Design review of a minibinder for a Halomicrobium ArsR family regulator

The target is an ArsR family transcriptional regulator from Halomicrobium.

Target sequence: MATQDRGERPNGFGDELERRRFVLHETRLDVLHQILAQPDGVLSVEELLYRNPDETEANLRYHVDELVDRGIVEKIPVPRAKSVDDPPTTFYAVTGEGIALLRAVSMYEEAAVWRSVYEQMERTDRIEAIENLETRPDVDYESRGATAQD

Starting binder sequence: MTEEERAEARYDELAEIAAEEARELGLDVEPGSPQGRRLKRMALRVDRLPFSEEQKAEHRQVLIEELRR

Backbone model:
């Protein structure tokens, strides 16, 4: 009984359940699917806000920061682009650990279904300009998670 | 009625629409099941995007057909 009170390293069954519950939060799952759905595999906070119009900026940033703190999402800083006024300088990508966790809860494959929905989403001129910044990273998720499934 | 109750009523309305659309496409999804919750989440996510009502319905049909997988 007492062996599970405290001081335990996070290697047990309960720790895995907590991680799965964490990524199944509706807003965090939406963010992960939106990032994975992008052809170049990244989104800025402004692009995420556009995809989540019911979310406040503060709440969205909170969830993104929580994903980064847990190693599920990574920040990718980029040089300031000159072609757009006040451009994003940080993009977010899903890590290999994040992909593995989505697979563990059977939510990874759904991201591909969402790709066509988000591709058909209407863009403002500003959002289109951000999507075409030369400074954007390009992340290949197959290299990050294709072998981890085995 | 509070704002939370209005939002819940909208959510329930969308879930009912999506469930009927699924039945029309031959997919009988139990409302409380994991697939039923997935259908409701997908419908809500589509509804939040800047689409016309016609486009939202088209996207729901595509997503429902993917549930058949």
């Amino acid at each position: 009984m007492a062996t599970q009170d405290r001081g335990e390293r996070p290697n047990g069954f309960g720790d895995e359940l907590e991680r799965r519950r964490f990524v199944l939060h509706e807003t965090r799952l939406d963010v992960l699917h939106q990032i994975l759905a992008q052809p170049d595999g990244v989104l800025s906070v402004e692009e995420l806000l556009y995809r989540n119009p019911d979310e406040t900026e503060a709440n969205l940033r909170y969830h993104v920061d929580e994903l980064v703190d847990r190693g599920i999402v990574e920040k990718i800083p980029v040089p300031r682009a000159k072609s757009v006024d006040d451009p994003p300088t940080t993009f977010y990508a899903v890590t290999g650990e994040g992909i593995a966790l989505l697979r563990a809860v059977s939510m990874y494959e759904e991201a591909a279904v969402w790709r066509s929905v988000y591709e058909q989403m209407e863009r403002t001129d500003r959002i289109e300009a951000i999507e075409n910044l030369e400074t954007r990273p390009d992340v290949d998720y197959e290299s990050r998670g294709a072998t981890a499934q085995d | 009625m509070t704002e939370e109750e209005r939002a819940e009523a909208r959510y329930d309305e969308l879930a009912e629409i999506a469930a009927e659309e699924a039945r029309e496409l031959g997919l009988d999804v139990e409302p409380g099941s994991p697939q039923g919750r997935r259908l409701k989440r997908m419908a809500l996510r589509v509804d939040r995007l800047p689409f016309s009502e016609e486009q939202k319905a088209e996207h729901r049909q595509v997503l429902i057909e993917e549930l058949r997988r």

All structures here are models of the binder with its target, and the binding outcomes drawn from them are predictions, not measurements.

The first variant puts arginine in place of Leu49, in a loop of the binder, and predicted affinity is lower. Neither the starting design nor the variant settles into a reliable position on the target, so no contacts explain the drop. The starting design remains the reference, the best design so far, on which each new variant is built.

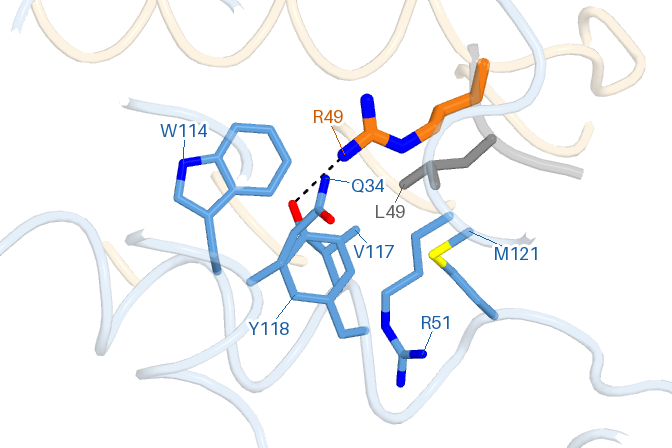
Arginine in place of binder Leu49, with the old side chain gray, the new one orange, and target residues including Arg51, Trp114 and Tyr118 blue. Dashes in these pictures mark polar contacts in a single prediction; some don't hold up in repeat predictions, and the text doesn't count them.

Proline in place of His59, in the binder's third helix, leaves the prediction essentially unchanged. Proline usually disturbs a helix, but with the binder's placement uncertain both before and after, this says little about what the position needs. The substitution is not kept.

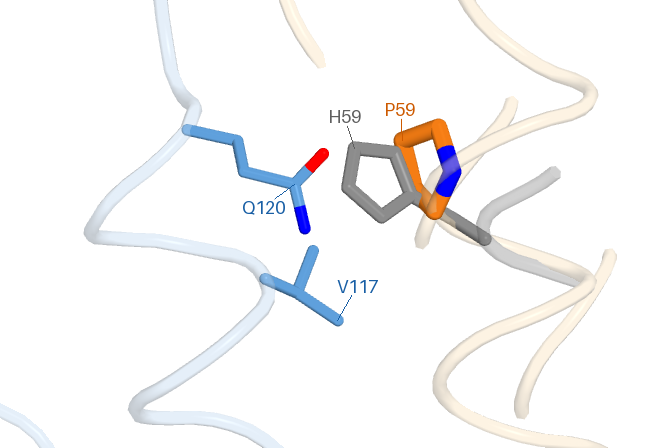
Proline in place of binder His59, with target Val117 and Gln120.

Proline in place of Arg45, in the binder's second helix, is disfavored by the calculation. Again there is no dependable binding mode to inspect. Proline lacks the backbone hydrogen that a helix needs for its hydrogen bonding, which may be the cost here. The reference stands.

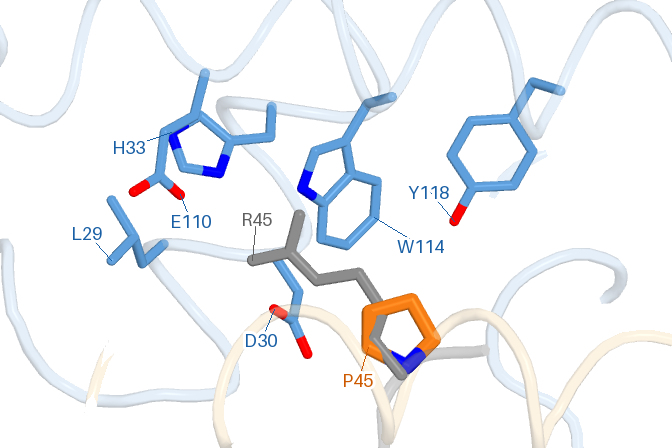
Proline in place of binder Arg45, with target residues including Asp30, His33 and Trp114.

With phenylalanine in place of Met42, histidine in place of Phe51 and phenylalanine in place of His59, the modelled interface improves greatly. The binder now takes up a well-defined position. Phe42, on its second helix, lies against target Val113, Trp114 and Val117, while Phe59, on its third, meets target Ser116, Val117 and Gln120. Binder His51, in the loop between them, touches target Val117, Gln120 and Met121 and forms a hydrogen bond to the Val117 backbone.

All three rings thus gather around Val117, on a target helix with a largely nonpolar face. Covering that face with broad, rigid side chains is a plausible source of the gain, although this variant cannot divide the credit among them. It becomes the reference.

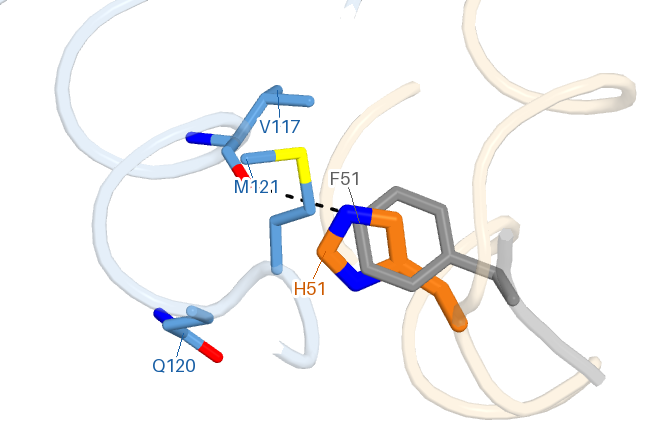
Histidine in place of binder Phe51, with target Val117, Gln120 and Met121.

Tryptophan in place of Leu49, together with serine in place of Phe59, is expected to hurt badly. In the reference, binder Leu49 rests on target Arg51 and Tyr118, and Phe59 covers target Ser116, Val117 and Gln120. The variant can no longer be placed reliably. Serine is too small to replace the ring, and tryptophan may be too bulky for the leucine's space, so either could be responsible. Both are dropped.

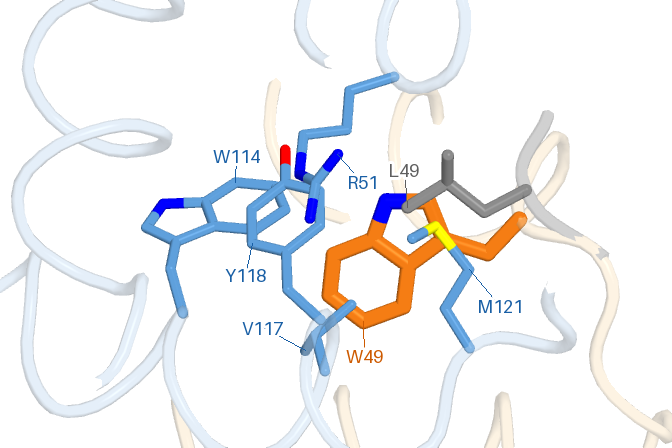
Tryptophan in place of binder Leu49, laid onto the reference's pose, with target residues including Arg51, Trp114 and Tyr118.

Predicted affinity is far lower with isoleucine in place of Arg45 and isoleucine in place of Val62. Binder Arg45 does several jobs in the reference: it lies along target Trp114, forms a salt bridge with Asp30 and donates a hydrogen bond to Asn52. Binder Val62, on the third helix, only touches target Val113. The variant has no defined binding mode. Since isoleucine offers neither arginine's reach nor its charge, position 45 is the likelier cause, but the two effects are not separated. The reference is unchanged.

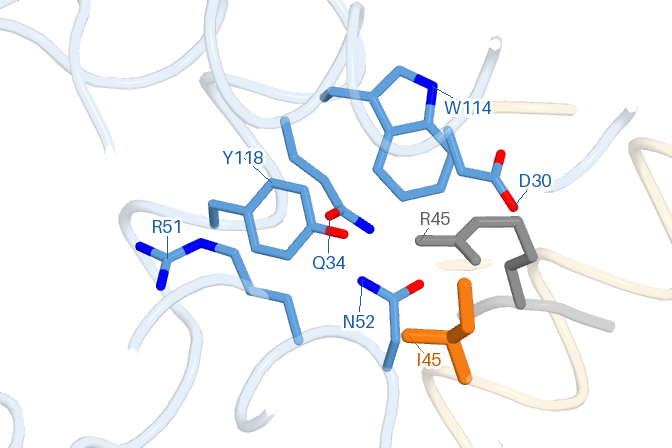
Isoleucine in place of binder Arg45, with target residues including Asp30, Asn52 and Trp114.

When histidine is put in place of Glu66, on the binder's third helix, the modelled interface deteriorates. Both side chains touch target Val113, so the visible differences lie elsewhere. Binder His51 gains a hydrogen bond to the backbone of target Glu122, but binder Arg45 loses its bond to target Asn52, and binder Val46 and Pro50 lose contact with target Val117 and Met121, respectively. These scattered losses may outweigh the gain. The variant is set aside.

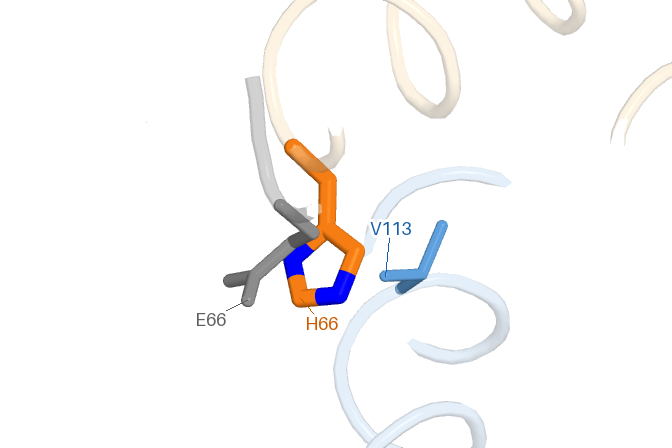
Histidine in place of binder Glu66, with target Val113.

Glutamate in place of Pro34, in the binder's second helix, makes no real difference to predicted affinity. Neither residue keeps up a contact with the target. Farther off, binder His51 gains a hydrogen bond to the backbone of target Met121 and loses touch with Gln120, an exchange of no apparent consequence. Pro34 stays.

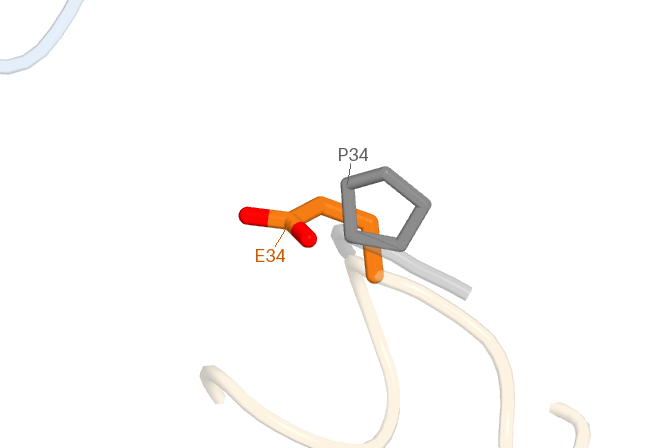
Glutamate in place of binder Pro34, with no target residue near enough to draw.

Methionine in place of Leu63, combined with histidine in place of Glu66, is favored by the calculation. Both positions are on the binder's third helix and previously touched only target Val113. Met63 now also reaches target Glu110, and His66 spreads across Glu109, Glu110 and Val113.

Because His66 alone was disfavored, the methionine appears to make the difference, either directly or by helping the histidine settle. Its longer, flexible chain may follow the target helix more closely than branched leucine. Whether Met63 would do as well with Glu66 is untested. The pair enters the reference together.

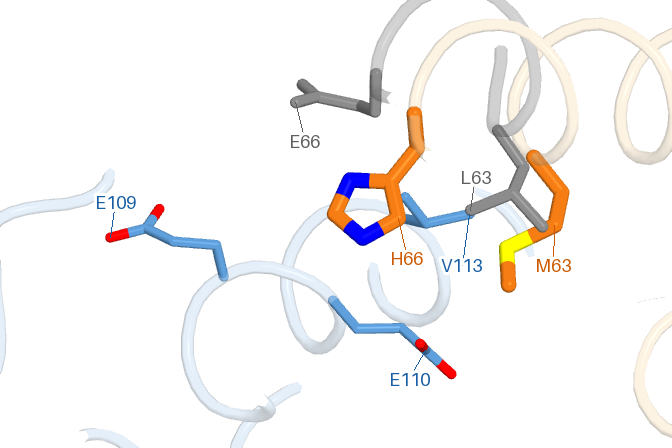
Methionine in place of binder Leu63 and histidine in place of Glu66, with target Glu109, Glu110 and Val113.

Asparagine in place of Arg38 and glutamate in place of Val46, both on the binder's second helix, lower predicted affinity sharply. In the reference, Arg38 lies against target Met107 and pairs with Glu110, while Val46 sits on target Trp114 and Val117. With the substitutions, the binder's placement becomes uncertain. Asparagine cannot make the salt bridge, and glutamate brings a charge to a nonpolar patch where burying it would be costly. Either may be enough, and neither is retained.

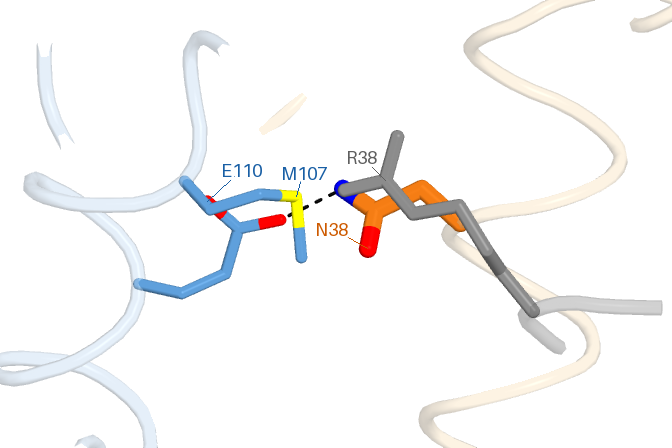
Asparagine in place of binder Arg38, with target Met107 and Glu110.

Lysine in place of Val62 is expected to help. The binder's valine touched target Val113, whereas the lysine gives up that contact and forms a hydrogen bond to target Ser116. The position seems to lie at the edge of the nonpolar patch, where a long side chain can reach a polar partner without burying its charge. Lysine is also generally better suited to a helix than valine. Lys62 is carried into the reference.

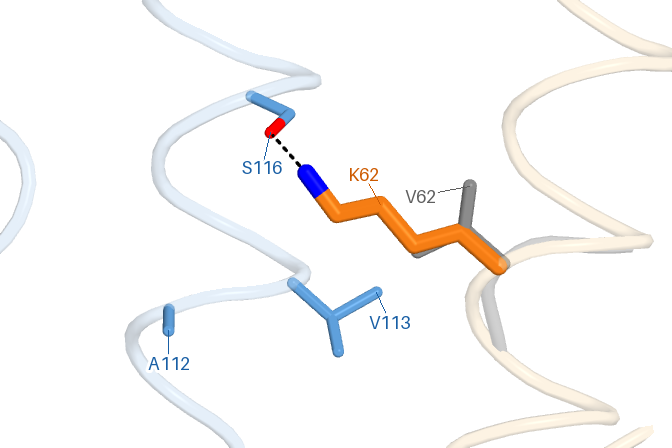
Lysine in place of binder Val62, with target Ala112, Val113 and Ser116.

With leucine in place of Val29, in a binder loop, the calculation shows no clear preference. Neither side chain makes a lasting contact with the target, which fits the lack of effect from this conservative change. The reference keeps valine.

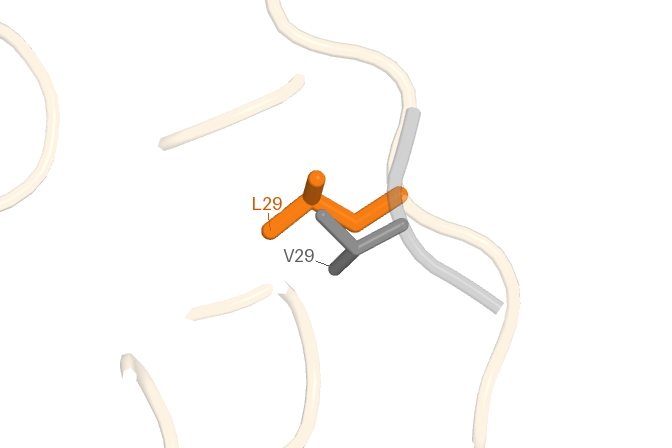
Leucine in place of binder Val29, with no target residue within drawing range.

The modelled interface deteriorates markedly with glutamine in place of Arg45 and alanine in place of Phe59. Binder Gln45 still touches target Trp114 and Asp30, but a neutral hydrogen bond replaces the salt bridge to Asp30, and the bond to Asn52 is gone. Binder Ala59 only grazes target Val117, where the ring covered Ser116, Val117 and Gln120. Binder Pro50 also loses its backbone hydrogen bond and packing with target Glu122, and binder His66 leaves target Glu110. Both the lost charge pair and the lost nonpolar cover probably matter, in unknown shares. The variant is not adopted.

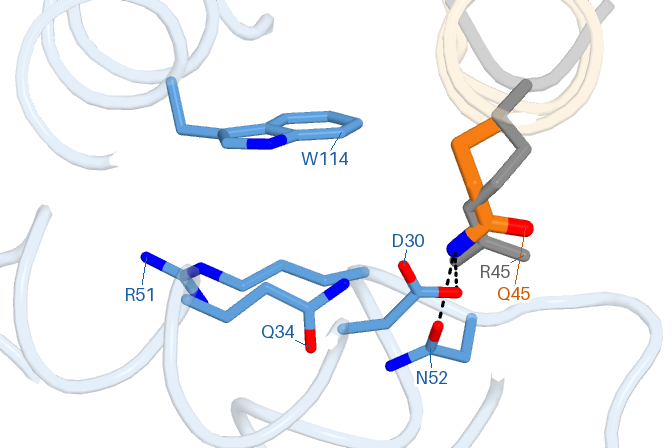
Glutamine in place of binder Arg45, with target residues including Asp30, Asn52 and Trp114.

Proline in place of Met63 is strongly disfavored by the calculation. The methionine's contacts with target Glu110 and Val113 give way to a model with no reliable placement at all. Beyond removing a useful side chain, proline probably distorts the binder's third helix, which also presents Phe59, Lys62 and His66 to the target. Met63 is retained.

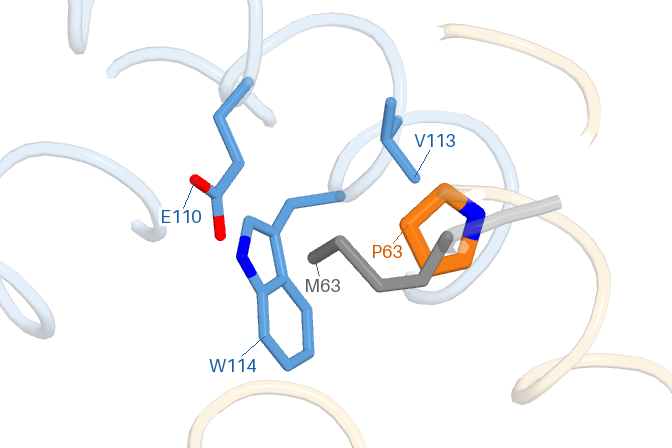
Proline in place of binder Met63, with target Glu110, Val113 and Trp114.

Leucine in place of Phe42, along with tyrosine in place of Leu49, gives much lower predicted affinity. Binder Phe42 had spanned target Val113, Trp114 and Val117, and Leu49 had rested on target Arg51 and Tyr118. The variant does not dock in any definite way. Leucine may underfill the space at 42, or tyrosine may crowd the one at 49. This echoes the tryptophan variant at 49, but there too a phenylalanine was removed at the same time, so crowding remains a conjecture. The reference holds.

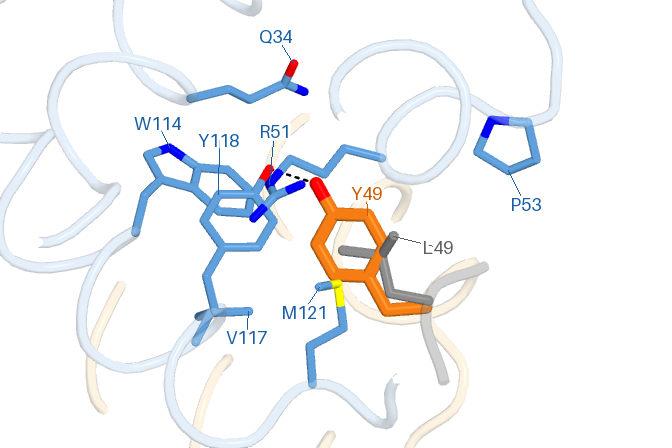
Tyrosine in place of binder Leu49, with target residues including Arg51, Trp114 and Tyr118.

Serine in place of Arg38, tyrosine in place of Arg45 and isoleucine in place of Phe59 are together expected to hurt severely. Binder Ser38 forms a hydrogen bond to target Glu110, but lacks the arginine's salt bridge and its contact with Met107. Binder Tyr45 lies on target Trp114 and Val117 and bonds to the backbone of target Arg51, giving up Asp30 and Asn52. Binder Ile59 keeps target Val117 and Gln120 but not Ser116.

The whole binder shifts. Its Arg41 leaves target Glu26 for Leu29, His33 and Glu110, and its Val46 comes off target Trp114. The new contacts apparently do not repay the loss of the original charge pairs and the ring, though no single substitution can be blamed. None is kept.

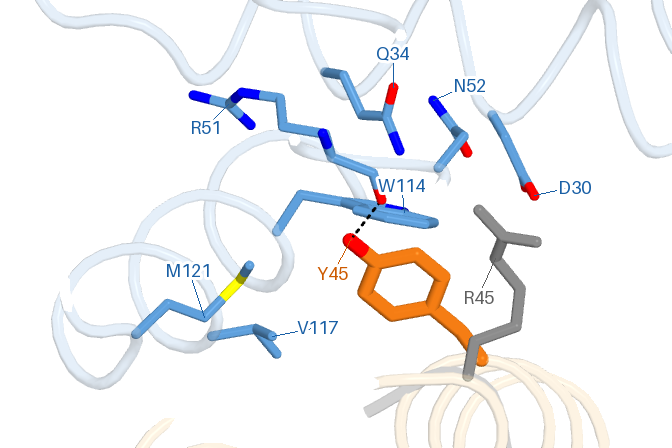
Tyrosine in place of binder Arg45, with target residues including Asp30, Arg51, Trp114 and Val117.

With phenylalanine in place of His51, which restores the binder's starting residue, predicted affinity is higher. The phenylalanine touches the same target residues, Val117, Gln120 and Met121, but cannot make the histidine's hydrogen bonds to the backbone of Val117 and Met121. Nonpolar cover seems to be worth more here than those bonds. Elsewhere, binder Arg38 gains a hydrogen bond to the backbone of target Ser106, binder Arg41 trades target Glu26 for contact with Leu29 and a salt bridge with Glu110, and binder Val46 loses target Val117.

The result also suggests that the earlier large gain came from Phe42, Phe59 or both, and not from His51. This variant becomes the reference.

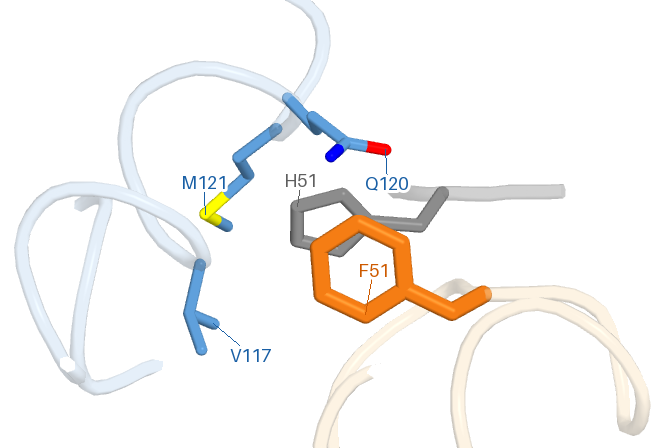
Phenylalanine in place of binder His51, with target Val117, Gln120 and Met121.

That reference is the best design of the run, with a confidently modelled interface and far higher predicted affinity than the start. It differs from the starting binder by Phe42, Phe59, Lys62, Met63 and His66.

Final binder sequence: MTEEERAEARYDELAEIAAEEARELGLDVEPGSPQGRRLKRFALRVDRLPFSEEQKAEFRQKMIEHLRR

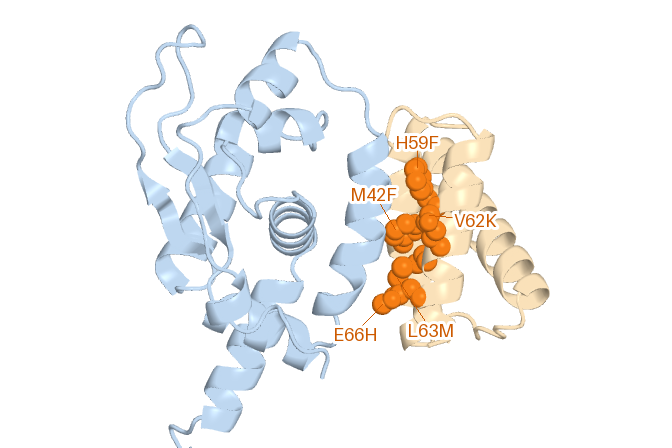
The final complex, with the target pale blue, the binder pale orange and the side chains that differ from the start as orange spheres.

The predictions favor a binder that covers the target's nonpolar stretch of Val113, Trp114, Val117 and Met121 with aromatic rings. Binder Phe42 takes the first three of these, Phe59 lies on target Val117 and Gln120, and Phe51 extends the cover to Met121, with binder Val46 and Pro50 filling in on Trp114 and Met121. The preference for phenylalanine over histidine at 51 is isolated by a single substitution, while the case for 42 and 59 rests on combined changes.

Around that core, the models favor long, positively charged side chains facing the target's acidic residues: binder Arg38 to Glu110, Arg41 to Asp30 and Glu110, and Arg45 to Asp30, with further contacts to Trp114 and Asn52. On the binder's third helix they favor lysine at 62 beside target Ser116, and Met63 together with His66 over target Glu109, Glu110 and Val113.

The calculation disfavors proline at binder positions 45 and 63, and His66 without Met63. It also disfavors every variant that shrinks Phe42 or Phe59, replaces Arg38 or Arg45, puts a charge at 46 or enlarges Leu49, although most of these changes were tested only in combination. The substitutions tried away from the interface, at binder positions 29 and 34, bring no predicted benefit.